# Editing an antibody Fv against a bacterial RimJ/RimL family N-acetyltransferase

The site on this bacterial RimJ/RimL family protein N-acetyltransferase posed a mixed chemical problem. Arginines, with charged tips on long, flexible stems, lay among polar amides, tryptophans and proline, so a binder had to accommodate charge, hydrogen bonding and nonpolar surface together. All structures and outcomes here were computed, and none was confirmed by experiment.

Target sequence: MGSTRFLNISIPNRNLEIGWTWLSPTVWRTRINTECKYLLLKHCFETLETIRVQLKTDSRNVRSQQAIERLGAVKEGVLRNHMVMPNGYLRDSVYYSVIDQEWVLVKDKLESMLQ

Starting Fv: VH: QVQLVQSGAEVKKPGSSVKVSCKASGYTYTDDDAHWVRQAPGQGLEWIGYIDFDGKETEYNQKFKDKATITADESTNTAYMELSSLRSEDTAVYYCARDDEYFVYWGQGTLVTVSS VL: DIQMTQSPSTLSASVGDRVTITCSASSSVYGLHWYQQKPGKAPKLLIYTTDNLASGVPARFSGSGSGTEFTLTISSLQPDDFATYYCHQQYSGRWTFGQGTKVEVK

Folding the sequences together gives this model.
Amino acid sequence: MGSTRFLNISIPNRNLEIGWTWLSPTVWRTRINTECKYLLLKHCFETLETIRVQLKTDSRNVRSQQAIERLGAVKEGVLRNHMVMPNGYLRDSVYYSVIDQEWVLVKDKLESMLQ
Amino acid sequence: QVQLVQSGAEVKKPGSSVKVSCKASGYTYTDDDAHWVRQAPGQGLEWIGYIDFDGKETEYNQKFKDKATITADESTNTAYMELSSLRSEDTAVYYCARDDEYFVYWGQGTLVTVSS
Amino acid sequence: DIQMTQSPSTLSASVGDRVTITCSASSSVYGLHWYQQKPGKAPKLLIYTTDNLASGVPARFSGSGSGTEFTLTISSLQPDDFATYYCHQQYSGRWTFGQGTKVEVK
Repeated sequence: MGSTRFLNISIPNRNLEIGWTWLSPTVWRTRINTECKYLLLKHCFETLETIRVQLKTDSRNVRSQQAIERLGAVKEGVLRNHMVMPNGYLRDSVYYSVIDQEWVLVKDKLESMLQ
Repeated sequence: QVQLVQSGAEVKKPGSSVKVSCKASGYTYTDDDAHWVRQAPGQGLEWIGYIDFDGKETEYNQKFKDKATITADESTNTAYMELSSLRSEDTAVYYCARDDEYFVYWGQGTLVTVSS
Repeated sequence: DIQMTQSPSTLSASVGDRVTITCSASSSVYGLHWYQQKPGKAPKLLIYTTDNLASGVPARFSGSGSGTEFTLTISSLQPDDFATYYCHQQYSGRWTFGQGTKVEVK
């Protein structure tokens, strides 16, 4: 399994960000990817007791956006010129979140995918 | 490992229809997108459309909107594509492909020949 | 839809040559895939998401680019590399392919 990455951690506000596309592409070919998403979100909501987990992806990556939305995450907006990528490209980032009240439904969906 | 197995070659007369199947095995997710791609003899690859197994949402290339109908059966992890009102220019190899977030898995292709 | 234009359409080369194939997108894309296809076979993934080498693909293949301009390079052409190559973008939610580049024996 690739390395896990939490971003923008806020202990007082009980929120954090998960790097959605950080897993090795070799791992993506299996159900391991879904299992990793499940375990990470479960850890955040059930162990760390966060009230918000956020995710972001490139505005040009509609396939990743669809995957995040299919999970049940809610689109919150687009940050224009959010990041400078290694080749100088100015990336717009689309932001999504899952909140603690929603975790039960997202959990059920992920568990269904893992059956 | 993921394997996509398509139904066998078909020979059809103009005006008829054909339904090609594509069954996935070794990979149990039904939440991937299933795509269909056409390759006419000596030509390049043309995207026909897709179905999202979870929501059964479909989207088509405008060129094929009135020619192809894509469906899926989640219980058998099988995607289908039906081509209607066949003409000789519909002769091609038809590929299914499954798209997860980063990879594309291809079937072996199905030759559909339309001749009078 | 985002159009993908490959150049050249046909390329004559010898074993040992450095081969470069380009793919231009009509608007900026997140990245793209490169495929090798031999007659009677399904496309074979070589490079995914611009510059990631697929499992089992020889290191002589590499990809680069960003935005609208992308390149597939074969550093030293081998006999097994005579084939047709396609670029493909899946990230806009709709698929588009380049028209193909046939690499053939000089």

Numbering is sequential along each chain rather than by an antibody scheme. Binder residues are labelled heavy or light.

## Light Y48E

The predicted outcome of light Y48E for target engagement was a large loss. This framework tyrosine had rested against target P25, and with glutamate the binder could not be placed reliably. A carboxylate was probably a poor substitute for a ring against proline. The starting design remained the running best.

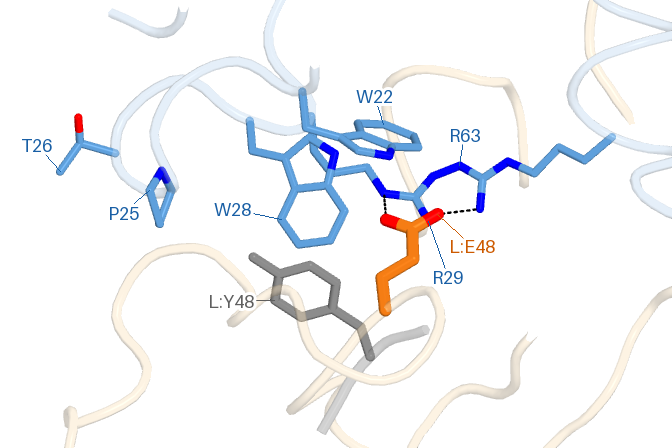
Light Y48E near target P25 and W28, with the old side chain gray, the new one orange and target residues blue. In every panel, a dashed line is a polar contact in that particular model; the discussion ignores those that don't recur across predictions.

## Heavy Y29D and heavy D54F

According to the structural model, heavy Y29D with heavy D54F greatly decreased binding. Heavy Y29 in CDR-H1 had lain against target R31, while heavy D54 in CDR-H2 had grazed target K109 and M113. The candidate gave no dependable pose that might separate the two effects, and both edits were dropped.

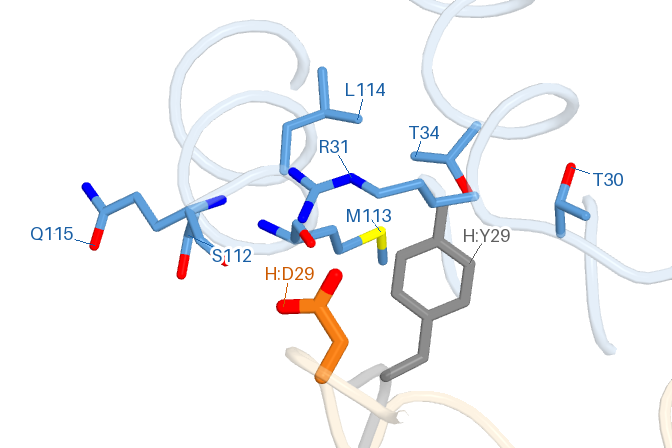
Heavy Y29D, laid onto the earlier pose, near target T30 and R31.

## Heavy Y29F and light Y91W

Heavy Y29F and light Y91W yielded a binder predicted to be tighter. In CDR-L3, light W91 preserved the tyrosine's packing against target N61 and its backbone hydrogen bonds with target V62 and R63. Heavy F29 gave up the contact with target R31.

Elsewhere, heavy D31 gained a backbone hydrogen bond to target R63 and a salt bridge with target R70. Heavy Y27 reached target R29, and heavy E101 lost its bridge to target K37. The benefit may therefore have been indirect. This candidate became the running best.

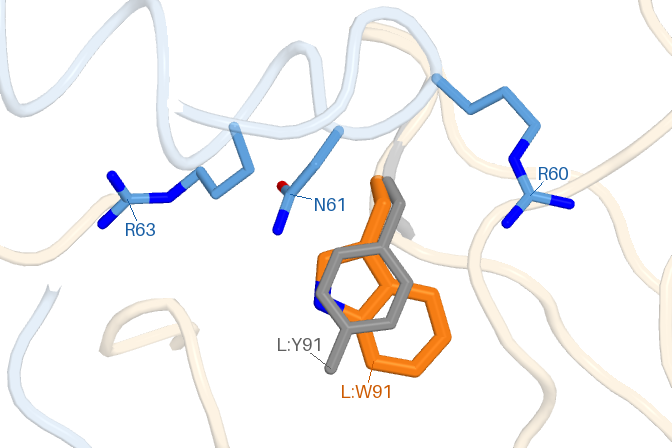
Light Y91W beside target R60, N61 and R63.

## Heavy D52I and heavy D54E

For heavy D52I with heavy D54E, the prediction was worse binding. In CDR-H2, isoleucine still touched target R70 but could not keep the aspartate's salt bridge. Heavy E54 lost the bridge to target K109 and only brushed target M113, while heavy Y27 left target R29. Losing two charge pairs plausibly explained the decline, and neither edit was kept.

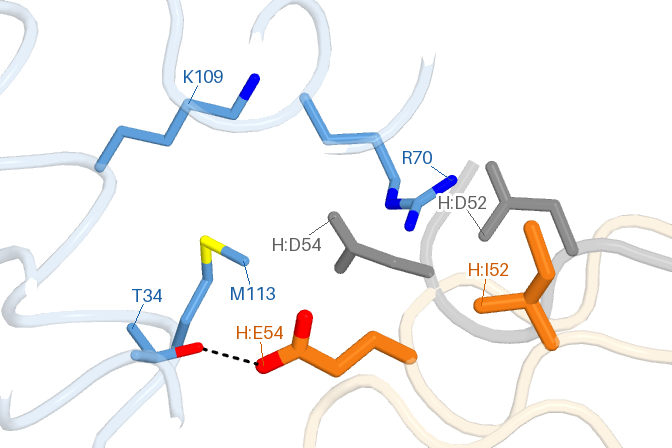
Heavy D52I and D54E near target R70, K109 and M113.

## Heavy D52Y and heavy F103L

With heavy D52Y and heavy F103L, the Fv was expected to bind more readily. Heavy Y52 lay against target R70 without the former salt bridge, and heavy E57 now paired with that arginine. Heavy D31 lost its bonds to target R63 and R70. In CDR-H3, heavy L103 met target T26, whereas the phenylalanine had lacked a consistent partner. A broad ring may have suited the arginine's flat tip, although neither edit was isolated. Both were carried forward.

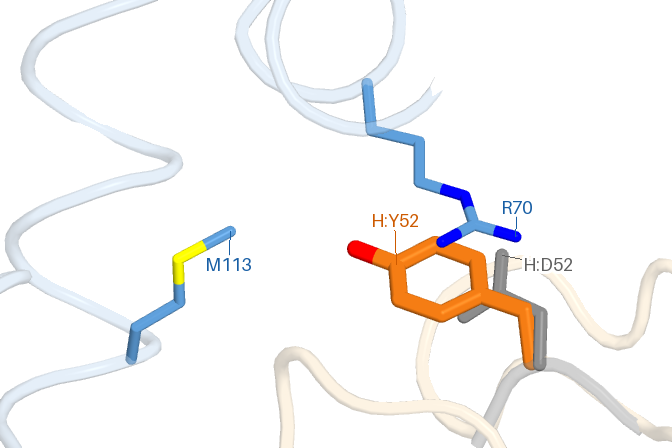
Heavy D52Y near target R70 and M113.

## Heavy D33Q

The computed outcome of heavy D33Q was an improvement in engagement. This CDR-H1 aspartate had formed salt bridges with target R63 and R70. Glutamine instead hydrogen-bonded to target R63 and Q66 and lay along the former. Heavy D31 recovered both lost bonds, and heavy Y27 moved from target R29 and T30 to R31.

An amide both donates and accepts hydrogen bonds, which may have served better than another charge in an already acidic patch. The edit joined the running best.

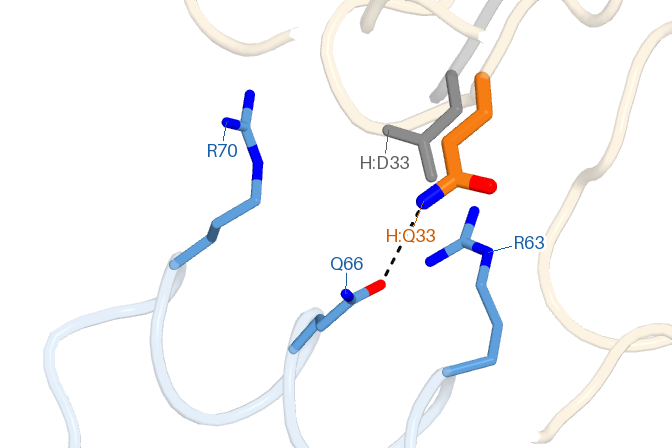
Heavy D33Q with target R63, Q66 and R70.

## Heavy D31P and heavy D99L

In the model, heavy D31P with heavy D99L sharply decreased binding. Both aspartates had made backbone hydrogen bonds to target R63. Heavy D31 had also paired with target R70, and heavy D99, in CDR-H3, with target R63. No reliable pose emerged. Removing both charges was a likely cause, and proline may also have distorted CDR-H1. The pair was discarded.

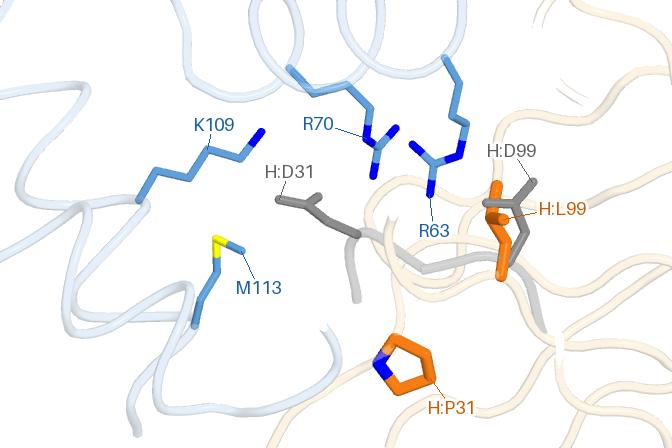
Heavy D31P and D99L, laid onto the earlier pose, near target R63 and R70.

## Heavy Y52F and light Y30F

Heavy Y52F and light Y30F yielded predicted binding about equal to that of the running best. Heavy F52 traded a hydrogen bond to target Q66 for packing and stayed against target R70. In CDR-L1, light F30 retained contact with target D58, R60 and N61. The rings apparently sufficed without their hydroxyls, but the edits were not adopted.

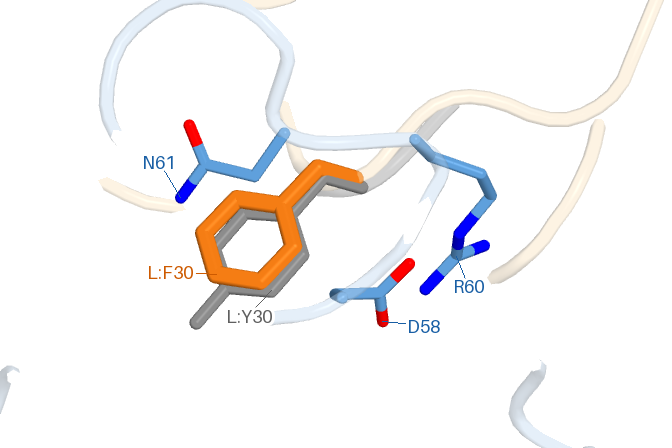
Light Y30F beside target D58, R60 and N61.

## Heavy R98E and light W91H

For heavy R98E with light W91H, the forecast was much worse binding. Heavy position 98 in CDR-H3 had no lasting target contact before or after. Light H91 only skimmed target V62, losing the packing against target N61 and the backbone bonds, and the pose shifted. The smaller ring may have supported CDR-L3 poorly, though the charge reversal could also have acted indirectly. Neither edit was retained.

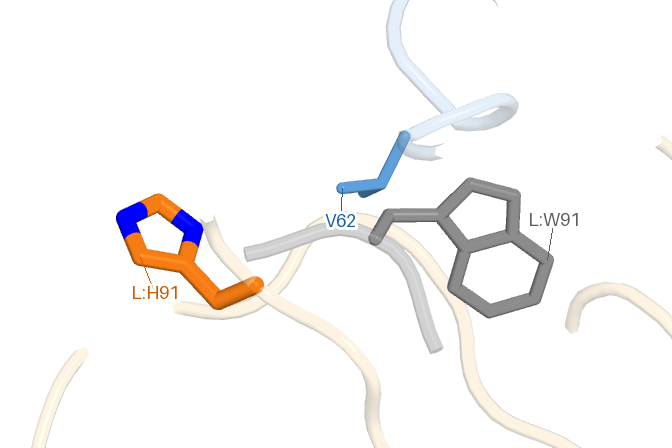
Light W91H near target V62, with the old binder laid onto the new pose.

## Heavy Y52I and heavy L103Y

Carrying heavy Y52I and heavy L103Y, the Fv was predicted to bind less readily. Heavy I52 stayed against target R70 but lost the hydrogen bond to target Q66. Heavy Y103 settled against target R29, which leucine had only grazed, and heavy D54 and Y102 gained polar contacts. Because phenylalanine had been tolerated at heavy position 52, the missing ring was a likelier cause than the missing bond, though heavy L103Y may have contributed. The running best stood.

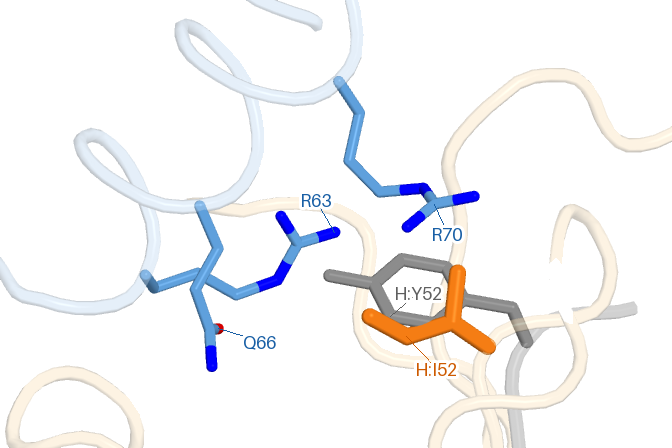
Heavy Y52I near target R63, Q66 and R70.

## Heavy F29D and heavy D99Y

The modelled outcome of heavy F29D with heavy D99Y was a large loss of engagement. Heavy D29 gained a salt bridge with target R29, where phenylalanine had made no stable contact. Heavy Y99 still touched target R63 and hydrogen-bonded to target Q66, but lost the salt bridge and backbone bond to the arginine. The pose shifted, and the new contacts apparently failed to compensate. Both edits were dropped.

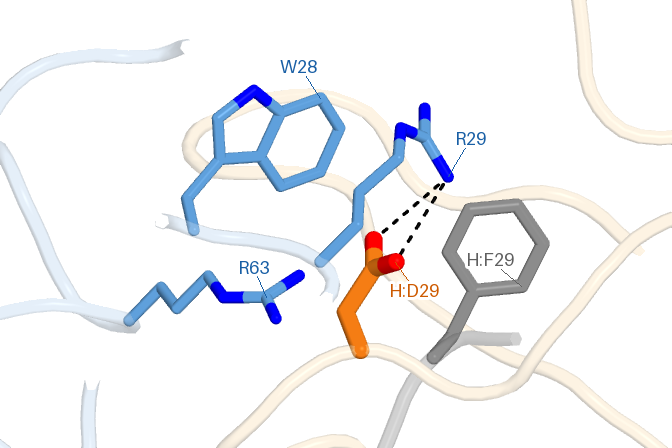
Heavy F29D near target W28, R29 and R63, with the old binder laid onto the new pose.

## Light S92Y and light G93F

According to the model, light S92Y with light G93F greatly decreased binding. These small CDR-L3 residues had lightly touched target V62 and its surroundings, and both new rings packed against that valine. The contacts did not explain the loss, although added bulk or the removal of glycine could have strained the loop. The candidate was set aside.

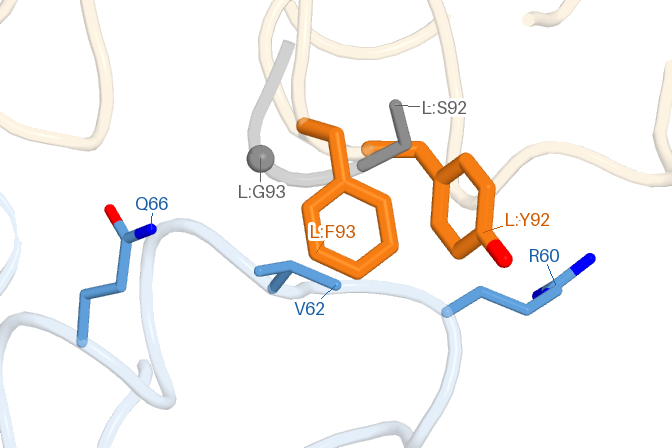
Light S92Y and G93F near target R60, V62 and Q66.

## Heavy D100N and heavy Y102H

Heavy D100N and heavy Y102H yielded a binder computed to be roughly equivalent to the running best. In CDR-H3, heavy N100 replaced marginal contacts with a hydrogen bond to the backbone of target W28. Heavy H102 kept the tyrosine's contact with target W28 but not T21, and contacts with target R31 and N87 disappeared elsewhere. Gains and losses may have cancelled, and neither edit was kept.

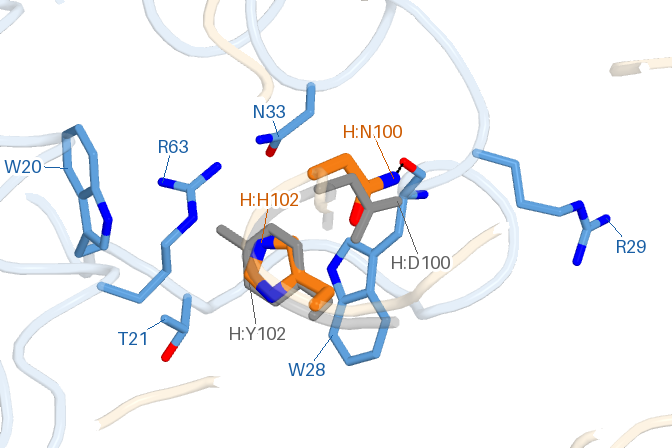
Heavy D100N and Y102H near target T21, W28 and R29.

## Heavy D99Y and heavy Y102F

For heavy D99Y with heavy Y102F, the prediction was far worse binding. Heavy Y99 again touched target R63 without the aspartate's polar bonds. Heavy F102 moved from target T21 and W28 to L23, S24 and P25, and heavy E101 lost its hydrogen bond to target W20. The repeated decline suggested a need for heavy D99, although it was not edited alone. The running best was unchanged.

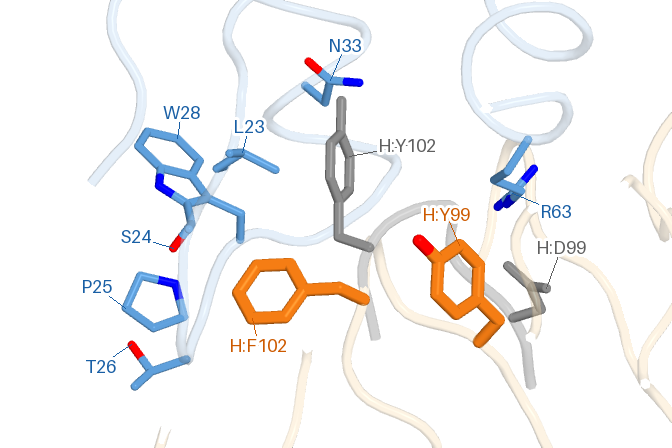
Heavy D99Y and Y102F near target L23, S24, P25 and R63.

## Heavy E57D

With heavy E57D, the Fv was expected to bind about as before. The shorter CDR-H2 side chain kept the salt bridge with target R70, suggesting that either acid could reach this flexible partner. Light S66 lost its hydrogen bond to target N87 at no evident cost. Glutamate was retained.

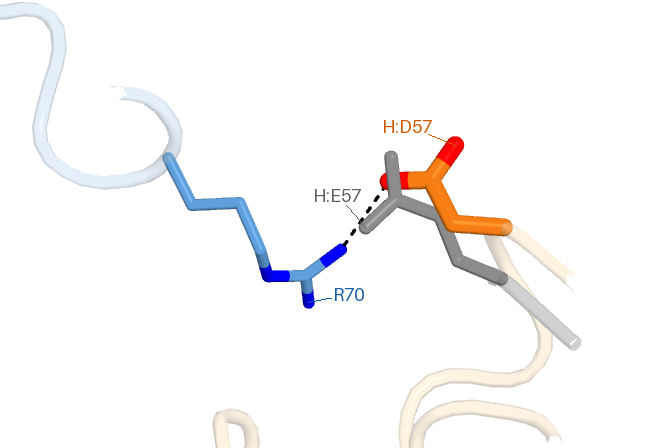
Heavy E57D beside target R70.

## Heavy L103E

The predicted outcome of heavy L103E was essentially no change in engagement. Leucine had made glancing contact with target P25 and R29, and glutamate brushed only the proline, forming no salt bridge. The position seemed peripheral enough to tolerate a charge, and leucine stayed.

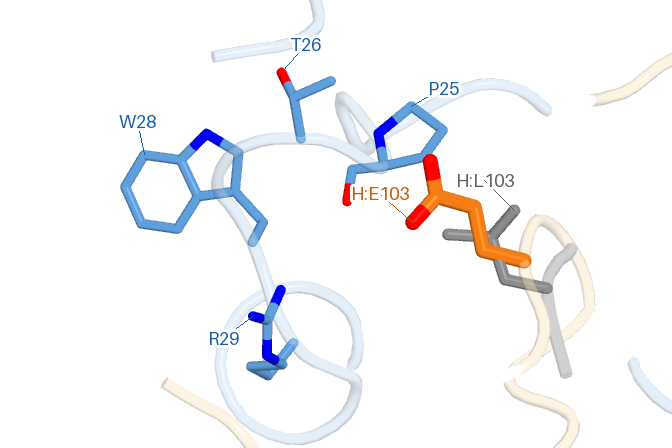
Heavy L103E near target P25 and R29.

## The design with heavy Y29F, D33Q, D52Y and F103L and light Y91W

The best design overall carried these five edits. Its predicted binding was far better than that of the start, and its interface was modelled with moderate confidence.

Final Fv: VH: QVQLVQSGAEVKKPGSSVKVSCKASGYTFTDDQAHWVRQAPGQGLEWIGYIYFDGKETEYNQKFKDKATITADESTNTAYMELSSLRSEDTAVYYCARDDEYLVYWGQGTLVTVSS VL: DIQMTQSPSTLSASVGDRVTITCSASSSVYGLHWYQQKPGKAPKLLIYTTDNLASGVPARFSGSGSGTEFTLTISSLQPDDFATYYCHQQWSGRWTFGQGTKVEVK

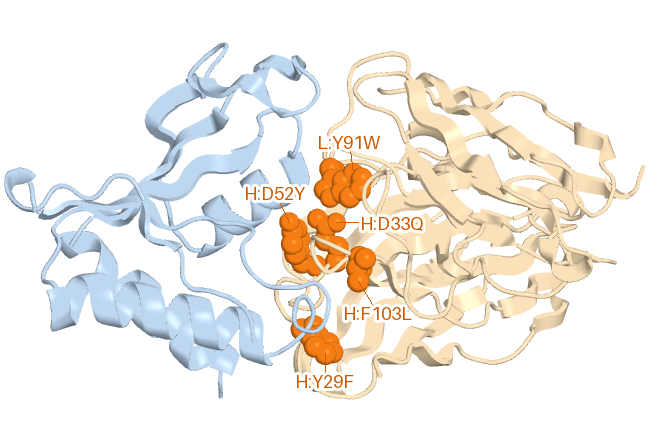
The final complex, with the target pale blue, the binder pale orange and side chains that differ from the start as orange spheres.

The predictions favored an interface built around target R63 and R70. At target R63, they favored aspartate at heavy 99 and neutral glutamine at heavy 33, the only gain traced to a single edit. Target R70 was met by acids at heavy 31, 54 and 57 and by a ring at heavy 52, a preference inferred from paired edits. Aromatics at light 30 and 91 covered the loop around target N61, light Y48 covered target P25, and heavy E101 hydrogen-bonded to target W20 and S64.

The models disfavored glutamate at light 48 and, within paired edits, replacement of heavy D99, aspartate at heavy 29, isoleucine at heavy 52, histidine at light 91 and bulky rings at light 92 and 93. Despite the site's many arginines, they favored well-placed acids, amides and rings over simply adding negative charge.